The binder covers a surface of short strands and a connecting loop, where hydrophobic side chains lie among charged ones. The target is preprotein translocase subunit SecA from Bacillales, possibly a single domain of it, and the binder is an antibody Fv.

Target sequence: MFAVHFMEKNMVILTQVLRDIPSIDDDLKIKGRKGKVINVQETEENGIQVQVEFEKVVDKSKTSVKDLGKKKRK

Starting design: VH: EVQLVQSGAEVKKPGASVKVSCKASGYFFTHDAIHWVRQAPGQGLEWIGGIMPMYEMEFYRRKFQGRVTMTADTSTSTVYMELSSLRSEDTAVYYCARVNEINYEKQYWGQGTLVTVSS VL: DVQVTQSPSSLSASVGDRVTITCRSSESRQLSKGKNHLSWYLHKPGKAPQLLIYEASNRKSGVPDRFSGSGSGTDFTLTISSLQPEDFATYYCQQYSLTRRTFGQGTKVEIK

This is the structural model for those sequences.
Amino acid sequence: MFAVHFMEKNMVILTQVLRDIPSIDDDLKIKGRKGKVINVQETEENGIQVQVEFEKVVDKSKTSVKDLGKKKRK
Amino acid sequence: EVQLVQSGAEVKKPGASVKVSCKASGYFFTHDAIHWVRQAPGQGLEWIGGIMPMYEMEFYRRKFQGRVTMTADTSTSTVYMELSSLRSEDTAVYYCARVNEINYEKQYWGQGTLVTVSS
Amino acid sequence: DVQVTQSPSSLSASVGDRVTITCRSSESRQLSKGKNHLSWYLHKPGKAPQLLIYEASNRKSGVPDRFSGSGSGTDFTLTISSLQPEDFATYYCQQYSLTRRTFGQGTKVEIK
Repeated sequence: MFAVHFMEKNMVILTQVLRDIPSIDDDLKIKGRKGKVINVQETEENGIQVQVEFEKVVDKSKTSVKDLGKKKRK
Repeated sequence: EVQLVQSGAEVKKPGASVKVSCKASGYFFTHDAIHWVRQAPGQGLEWIGGIMPMYEMEFYRRKFQGRVTMTADTSTSTVYMELSSLRSEDTAVYYCARVNEINYEKQYWGQGTLVTVSS
Repeated sequence: DVQVTQSPSSLSASVGDRVTITCRSSESRQLSKGKNHLSWYLHKPGKAPQLLIYEASNRKSGVPDRFSGSGSGTDFTLTISSLQPEDFATYYCQQYSLTRRTFGQGTKVEIK
């Protein structure tokens, strides 16, 4: 088991207890935000820091975020 | 007992979208993932992506990036996979699988959903 | 992307035969804490895939003892010690991680 800390820059945005860790260059989406794993670092016993670089959003000042899953229906 | 029930078969035209549902029995746990796997006629199994509903995390195979979206409704224990810009090569049986990401032997599979894309 | 390649792509065998299927990964599957993230599935037409082996050598509960997995790093083997009538199917190895999964192309085991 690992305590996996998903980070944006110097801020932890999500912590999970996982059996496995992501790889560098993996694409993932966390709480609606699309990102890429750019670094994975072991910190302390069973602690893993995963650095994620997120895509810029068009309107980040609101609670609304572009819903990529709704671009096309039918 | 059946753990996962998928929506019924679909027939679509090229360029359309399809949305397949996968309803699980019981609530999702934090380490539950729903993975989607397809098999086209005469082909092997192909992983599409996965979603961890309680962590609000999703992973997509790069081949499908931009065409696939996975969503979850945790109140109904249902996951959806939507595949857009359909092509004839997307004709396949689509399976969902509930996988416990900290105890990998605990897996449950849906019955499969045939999606046919034809002109 | 981690690629996995199975050998052979198909084989013919009789009930009672020993069957060996190999799987080679483009990258080591021996991840953190020495665990090999490689599984084996059985798949029959019209049915969902069935997990046989996870972590290279761990048999899923309820899977018969005739199925065994071995190997580490990049080279893995599924062995059926005495083939039974219900074992005629297509077998897949799969590498897995949190964010990626890749199936081999499959090995069809047919009755001789």

Every structure here is computed, and each reported effect rests on how a structure prediction model scores the interface, not on a measurement. Antibody residues are marked heavy or light, and unmarked residues belong to the target. Numbering is sequential along each chain. Each mutant is made from and compared with the template, the best design up to that point.

## Mutant 1

Heavy Phe59Arg, heavy Glu101Phe and light Lys33Leu are together disfavored by the calculation. They change the charge of CDR-H2, CDR-H3 and CDR-L1, but neither the starting design nor the mutant is placed reliably on the target, so contacts cannot explain the result.

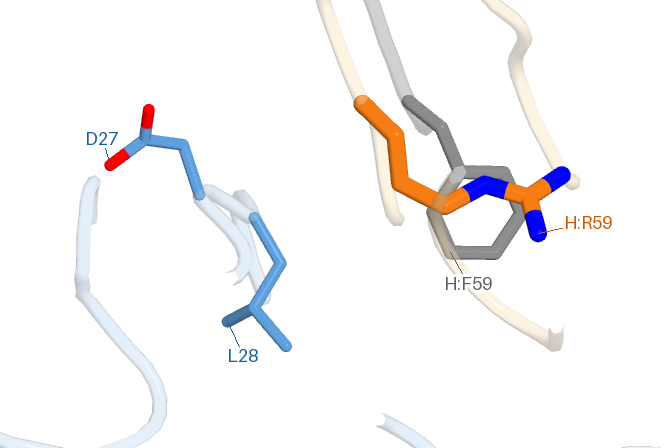
Heavy Phe59Arg is shown near Asp27 and Leu28, with the old side chain gray, the new one orange and target residues blue. Throughout, dashed lines are the polar contacts of just the one model drawn; the text counts only contacts that most of the models share.

## Mutant 2

With heavy Met52Tyr, heavy Glu56Asp and heavy Glu58Tyr, the antibody is less likely to bind, by the model. CDR-H2 gains aromatic rings, loses one acid and has another shortened, yet no dependable binding geometry emerges.

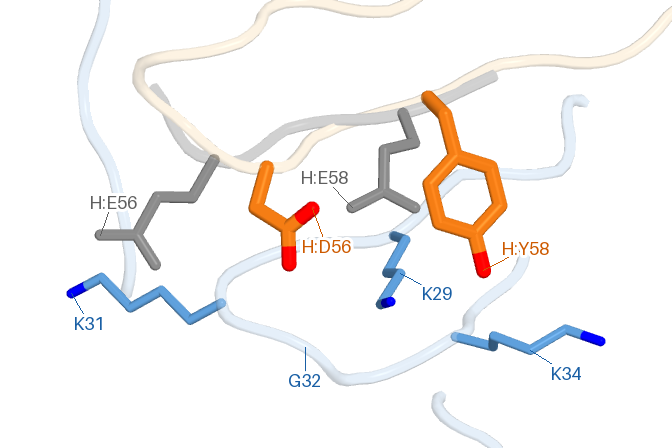
Heavy Glu56Asp and heavy Glu58Tyr are shown with Lys29, Lys31, Gly32 and Lys34.

## Mutant 3

The combination of heavy Glu58Arg, heavy Phe59Trp and light Leu31Phe is inferior by the score. A reversed charge and larger hydrophobic side chains leave the placement uncertain, and the starting design remains the template.

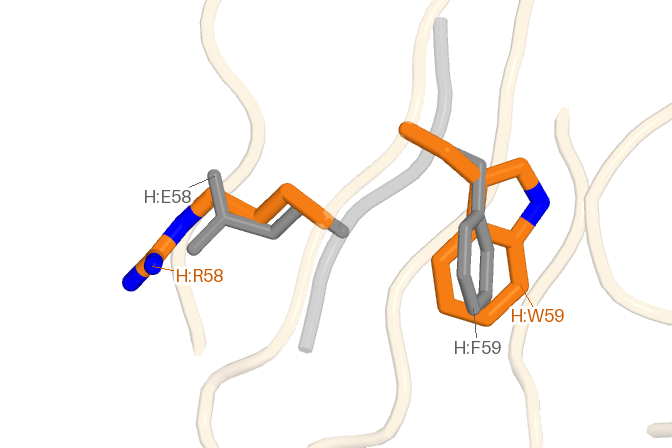
Heavy Glu58Arg and heavy Phe59Trp are shown with the old binder laid onto the new pose.

## Mutant 4

Heavy Tyr104Leu, light Ser32Gly and light Tyr96Phe are predicted to be about neutral as a set. Heavy Leu104 rests against Arg19, while light Gly32 only grazes Phe2 and Ile21, and light Phe96 hardly reaches Asp20. Such marginal contacts may add too little to matter, and the mutations are not kept.

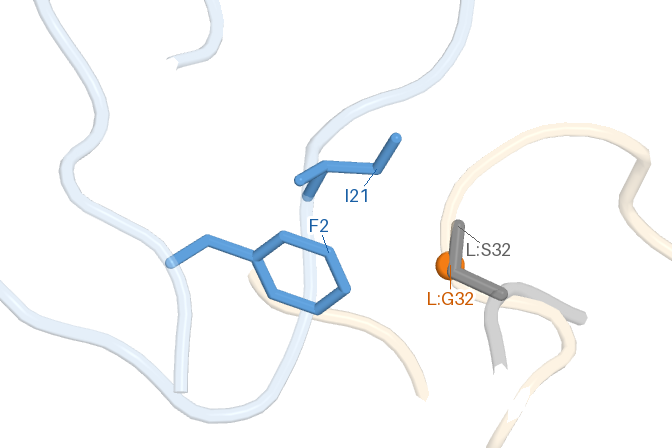
Light Ser32Gly is shown beside Phe2 and Ile21.

## Mutant 5

Heavy Glu101Thr with light His37Tyr is strongly favored by the calculation and becomes the template. Where the starting design has no settled position, this one engages the target loop. In CDR-H3, heavy Thr101 lies against Leu18 and forms a main-chain hydrogen bond with Arg19. In CDR-L1, light Tyr37 hydrogen-bonds to the Arg19 backbone and contacts Asp20.

Threonine may relieve repulsion near Asp20, and tyrosine may reach a backbone group that the shorter histidine cannot. The mutations arrive together, so neither can be credited alone.

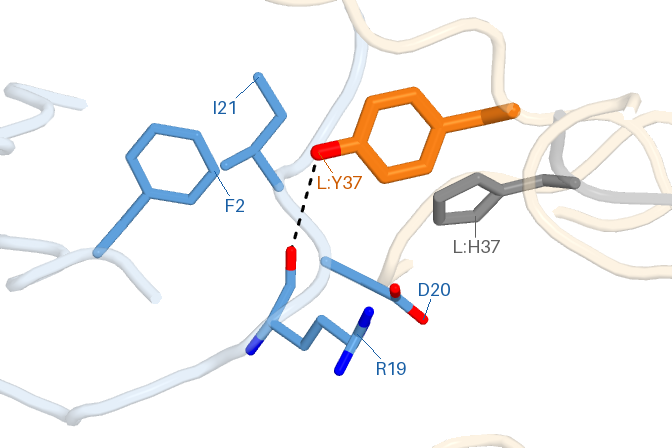
Light His37Tyr is shown with Phe2, Arg19, Asp20 and Ile21.

## Mutant 6

Heavy Met57Leu, heavy Ile102Leu and light Leu98Phe are jointly predicted to be highly deleterious. In the template, heavy Met57 covers Phe6, Leu14 and Ile30, and heavy Ile102 meets Met1, Val17 and Leu18. Light Leu98, in CDR-L3, nestles among Leu18, Asp20, Ile21 and Pro22, with a main-chain hydrogen bond to Ile21. The mutant has no reliable placement, so keeping these sites hydrophobic is apparently not enough.

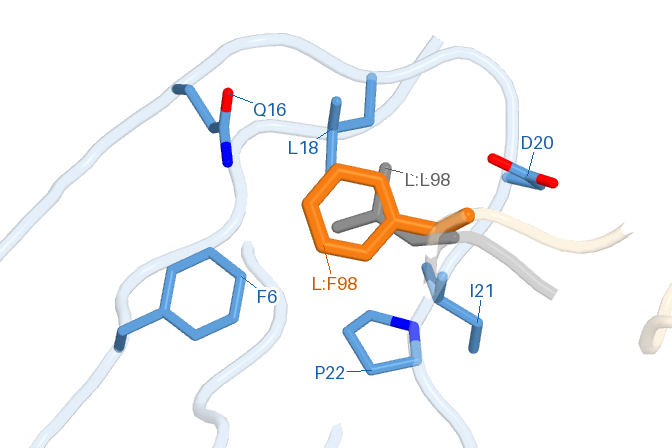
Light Leu98Phe is shown with Phe6, Leu18, Asp20, Ile21 and Pro22.

## Mutant 7

Pairing heavy Met57Leu with light Lys33Asn makes the antibody far less likely to bind, by the model. The complex again becomes uncertain. Light Lys33 only brushes Glu42 in the template, which casts some suspicion on the loss of methionine's reach across Phe6, Leu14 and Ile30. That mutation is not isolated, however, and any cost may depend on its neighbors.

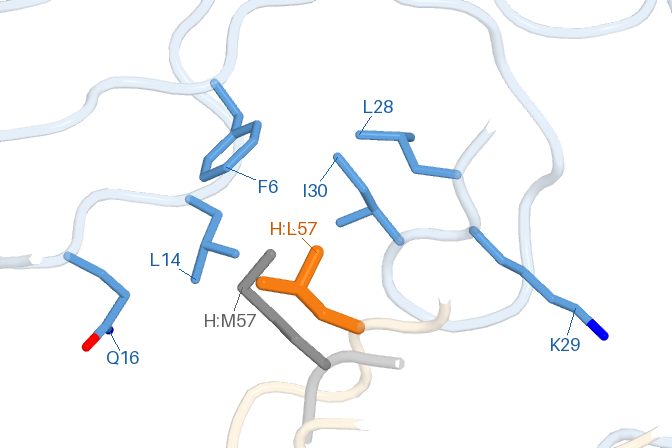
Heavy Met57Leu is shown with Phe6, Leu14, Leu28 and Ile30.

## Mutant 8

Heavy Thr101Glu, light Asn36Asp and light Arg100Asn give a mutant that is inferior by the score. Heavy Glu101 keeps the main-chain bond to Arg19 but leaves Leu18 and brings a negative charge close to Asp20. Light Asn100 offers Asp26 a hydrogen bond in place of arginine's salt bridge, while light position 36 has no steady contact before or after.

Each mutation makes the antibody more negative, plausibly a poor match for this acidic stretch. Contacts gained elsewhere, including light Arg29 with Ser23, do not compensate.

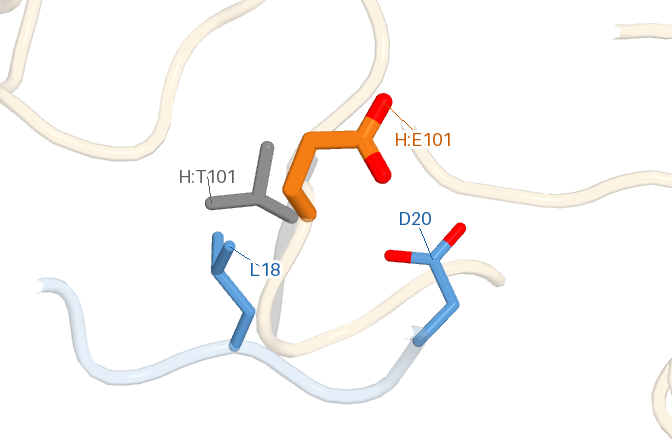
Heavy Thr101Glu is shown beside Leu18 and Asp20.

## Mutant 9

Heavy Ile102Val plus light Thr99Arg is strongly disfavored by the calculation. Valine shortens the side chain that meets Met1, Val17 and Leu18. Arginine replaces a compact threonine that hydrogen-bonds to Asp26 and touches Leu28, and it may be too long despite its complementary charge. With no trustworthy structure for the mutant, both explanations are tentative.

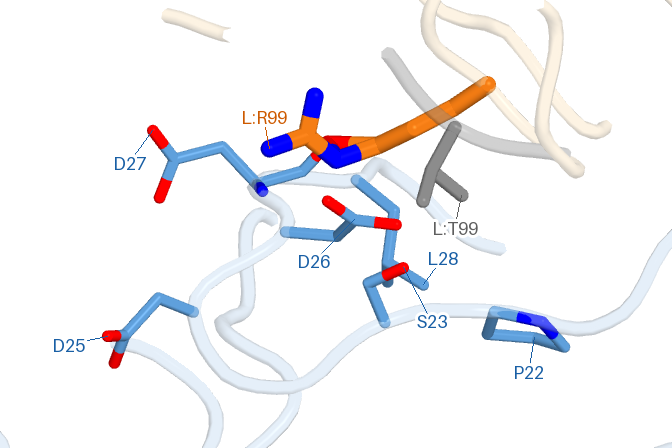
Light Thr99Arg is shown with Pro22, Asp25, Asp26, Asp27 and Leu28.

## Mutant 10

The mutant carrying heavy Met57Leu, heavy Ile102Val and light Ser97Arg is far inferior by the score. Besides altering the heavy chain's hydrophobic contacts, it replaces a small serine that sits against Pro22 and hydrogen-bonds to Asp26. The model cannot place it with confidence, and the cause cannot be narrowed to one mutation.

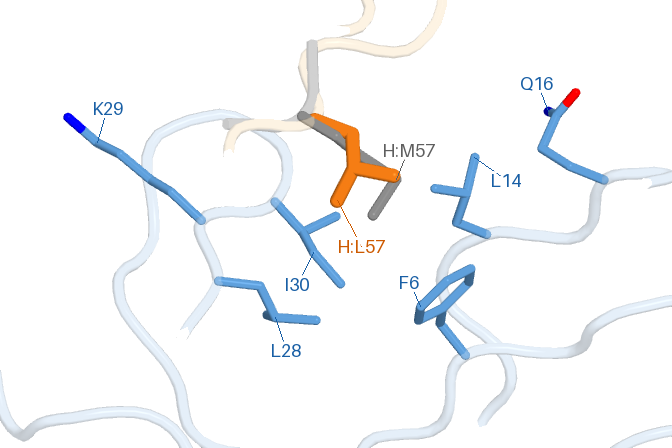
Heavy Met57Leu is shown among Phe6, Leu14, Gln16, Leu28, Lys29 and Ile30.

## Mutant 11

Light Ser97Arg, light Leu98Phe and light Arg100Gln, all in CDR-L3, are predicted to be deleterious together. Light Arg97 hydrogen-bonds to Ser23 instead of Asp26, and light Gln100 gives up the Asp26 salt bridge for a faint contact with Asp27. Light Phe98 reaches Phe6, but its backbone bond moves from Ile21 to Asp20. The loosened hold on Asp26 and Ile21 is a likely cost.

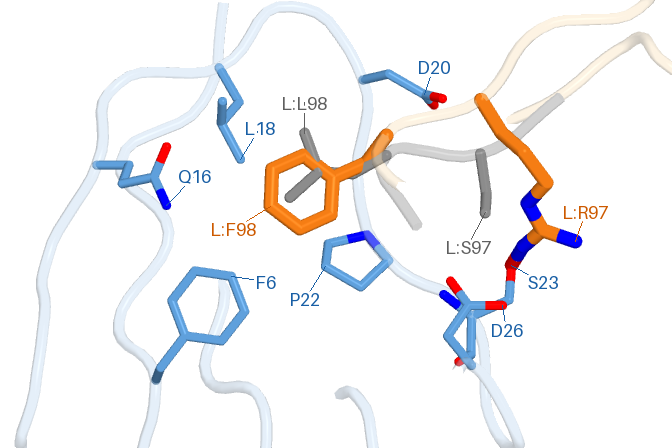
Light Leu98Phe and light Ser97Arg are shown with Phe6, Leu18, Pro22, Ser23 and Asp26.

## Mutant 12

Heavy Tyr55Phe, heavy Met57Leu and heavy Tyr104Pro make the antibody far more likely to bind, by the model, and all pass into the template. Heavy Phe55 keeps tyrosine's contacts with Leu14 and Gln16. Heavy Leu57 retains Ile30 and exchanges Phe6 and Leu14 for Leu28. Heavy Pro104 settles against Arg19, which tyrosine only skims, and may also stiffen CDR-H3.

The gain comes even though light Arg101 loses a salt bridge to Asp20 and light Glu55 moves near that acid. Heavy Met57Leu also appears in mutants 6, 7 and 10, so either its effect depends on context or the accompanying mutations drive these outcomes.

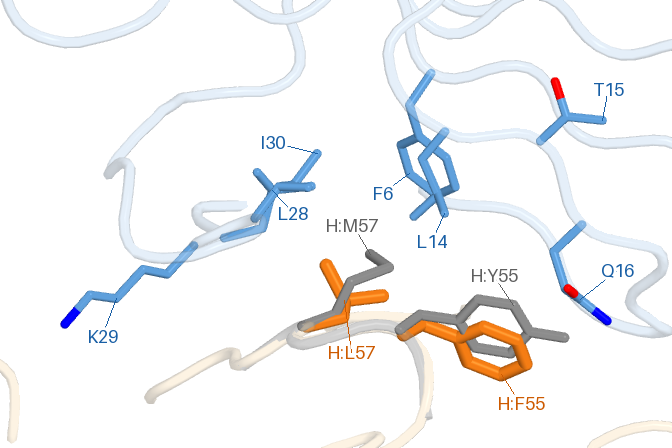
Heavy Met57Leu and heavy Tyr55Phe are shown with Phe6, Leu14, Gln16, Leu28 and Ile30.

## Mutant 13

Heavy Thr101Gln, heavy Ile102Phe and heavy Pro104Asp are heavily disfavored by the calculation. Heavy Gln101 still bonds with Arg19 but loses Leu18, and heavy Phe102 keeps Met1 but loses Val17. The antibody shifts, and light Leu31 parts from Ile21 and Ser23. New salt bridges, from heavy Asp104 to Arg19 and heavy Glu58 to Lys29, do not rescue it, suggesting that the close fit of CDR-H3 matters more.

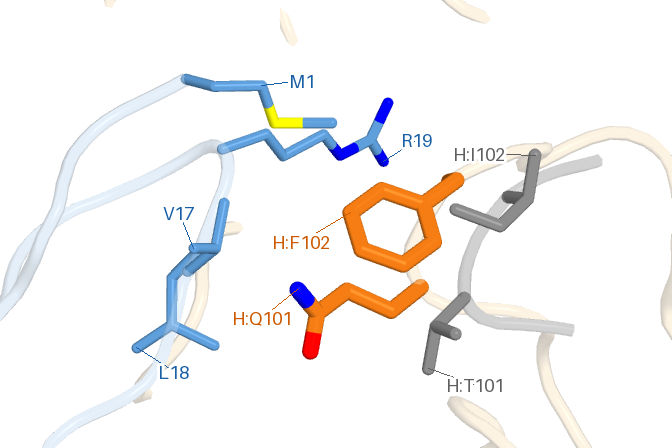
Heavy Ile102Phe and heavy Thr101Gln are shown with Met1, Val17, Leu18 and Arg19, with the old binder laid onto the new pose.

## Mutant 14

Light Leu98Phe with light Arg100Gln is inferior by the score. Phenylalanine preserves leucine's contacts, including the main-chain bond to Ile21, and adds Phe6. Glutamine stays against Asp26 and hydrogen-bonds to the Asp27 backbone, but cannot form the salt bridge. The lost charge pair is the simplest explanation, although the larger ring may carry its own cost.

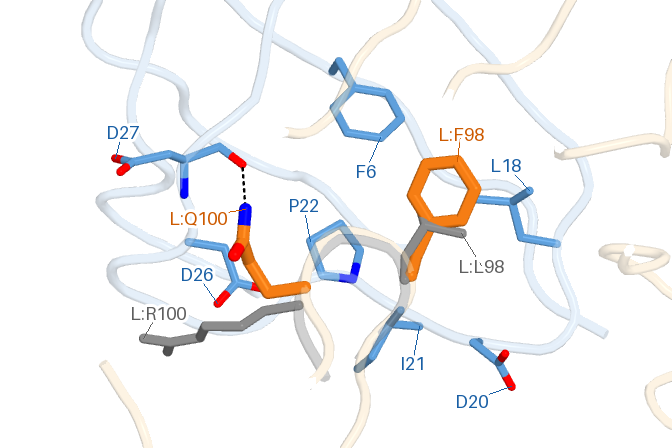
Light Leu98Phe and light Arg100Gln are shown with Phe6, Ile21, Pro22, Asp26 and Asp27.

## Mutant 15

Heavy Met52Phe, heavy Phe55Glu and heavy Ile102Leu are predicted to be beneficial, and this mutant becomes the template. Heavy Phe52 presses on Leu18, which methionine scarcely reaches, and heavy Leu102 adds Leu18 while keeping Met1 and Val17. Heavy Glu55 still lies along Leu14 and Gln16, so those contacts need no ring.

Better enclosure of Leu18 plausibly outweighs the loss of contact between heavy Leu57 and Ile30. Heavy Ile102Leu, also part of mutant 6, is evidently acceptable in this setting.

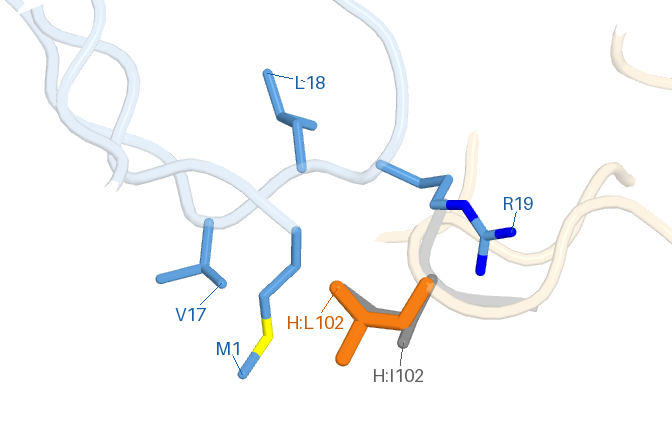
Heavy Ile102Leu is shown with Met1, Val17, Leu18 and Arg19.

## Mutant 16

With heavy Leu102Asn and light Leu98Met, the antibody is much less likely to bind, by the model. Polar heavy Asn102 abandons Val17 and Leu18 and only grazes Met1 and Arg19. Light Met98 keeps Leu18 and Pro22 and gains Phe6, but loses Asp20 and Ile21, including the main-chain bond. Heavy Thr101 also loses its bond to Arg19, and heavy Arg62 its salt bridge to Asp25, suggesting that hydrophobic fit keeps the polar contacts aligned.

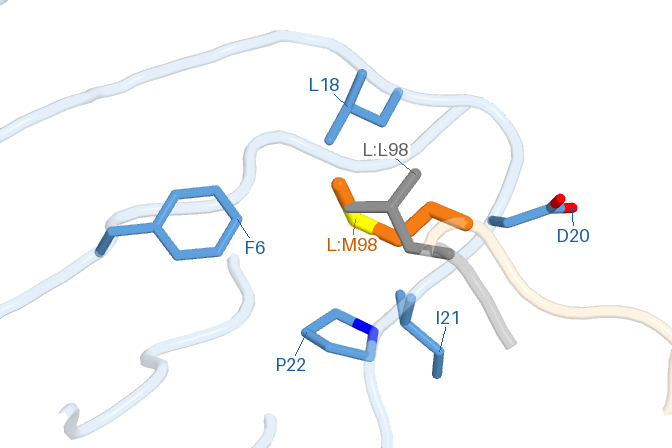
Light Leu98Met is shown with Phe6, Leu18, Asp20, Ile21 and Pro22.

## Mutant 17

Light Tyr37Trp, light Ser97Asp and light Arg100Lys are predicted to be severely deleterious in combination. Tryptophan lacks the hydroxyl that presumably bonds to the Arg19 backbone, aspartate puts an acid where serine bonds to Asp26, and lysine keeps arginine's charge but not its geometry toward Asp26. Any of these could contribute, as the mutant yields no reliable complex to inspect.

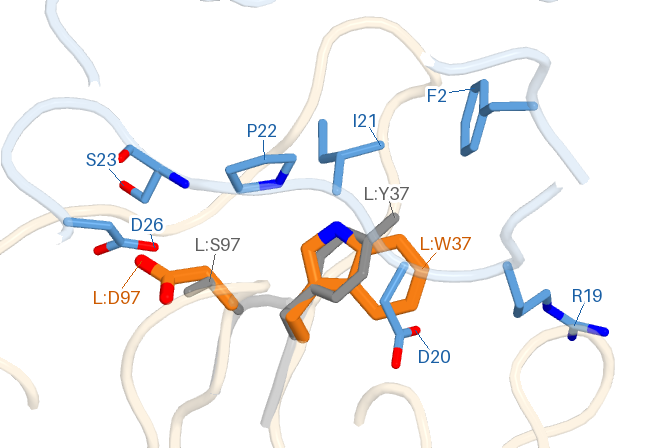
Light Ser97Asp and light Tyr37Trp are shown with Arg19, Asp20, Pro22 and Asp26, with the mutant laid onto the template's pose.

## The final design

Mutant 15 is the best design overall, far superior to the start by the score, and its interface is predicted with confidence. It carries Met52Phe, Tyr55Glu, Met57Leu, Glu101Thr, Ile102Leu and Tyr104Pro in the heavy chain and His37Tyr in the light chain.

Final sequence: VH: EVQLVQSGAEVKKPGASVKVSCKASGYFFTHDAIHWVRQAPGQGLEWIGGIFPMEELEFYRRKFQGRVTMTADTSTSTVYMELSSLRSEDTAVYYCARVNTLNPEKQYWGQGTLVTVSS VL: DVQVTQSPSSLSASVGDRVTITCRSSESRQLSKGKNYLSWYLHKPGKAPQLLIYEASNRKSGVPDRFSGSGSGTDFTLTISSLQPEDFATYYCQQYSLTRRTFGQGTKVEIK

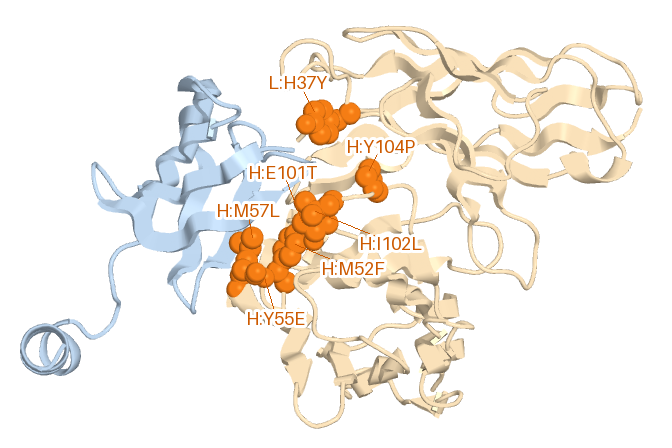
The whole final complex is shown with the target pale blue, the binder pale orange and side chains that differ from the start as orange spheres.

## What this target wants

The predictions favor a binder that surrounds Leu18 and hydrogen-bonds to the loop backbone at Arg19 and Ile21. Because every mutant combines mutations, preferences at single positions are inferences. Around Leu18, the favored set is an aromatic ring at heavy 52, a compact threonine at heavy 101, and leucines at heavy 102 and light 98. Arg19 is also met by light Tyr37 at its backbone, by heavy Pro104 through packing, and by light Glu55 through a salt bridge.

Along the acidic stretch, the predictions favor small hydroxyl side chains at light 97 and light 99 and arginine at light 100, all directed at Asp26, while framework heavy Arg62 pairs with Asp25 and Asp27. CDR-H2 extends the interface through main-chain bonds from heavy Glu56 to Lys31 and heavy Glu58 to Lys29, with heavy Leu57 on Leu28. Heavy 55 accepts either a ring or glutamate.

The changes to avoid, judging by the disfavored combinations, are larger or acidic residues at heavy 101; shorter, aromatic or polar ones at heavy 102; phenylalanine or methionine at light 98; and charged ones at light 97 or light 99. Light Tyr37 and light Arg100 are best left in place. In these predictions, new contacts elsewhere do not make up for a loosened hold on Leu18, the loop backbone or Asp26.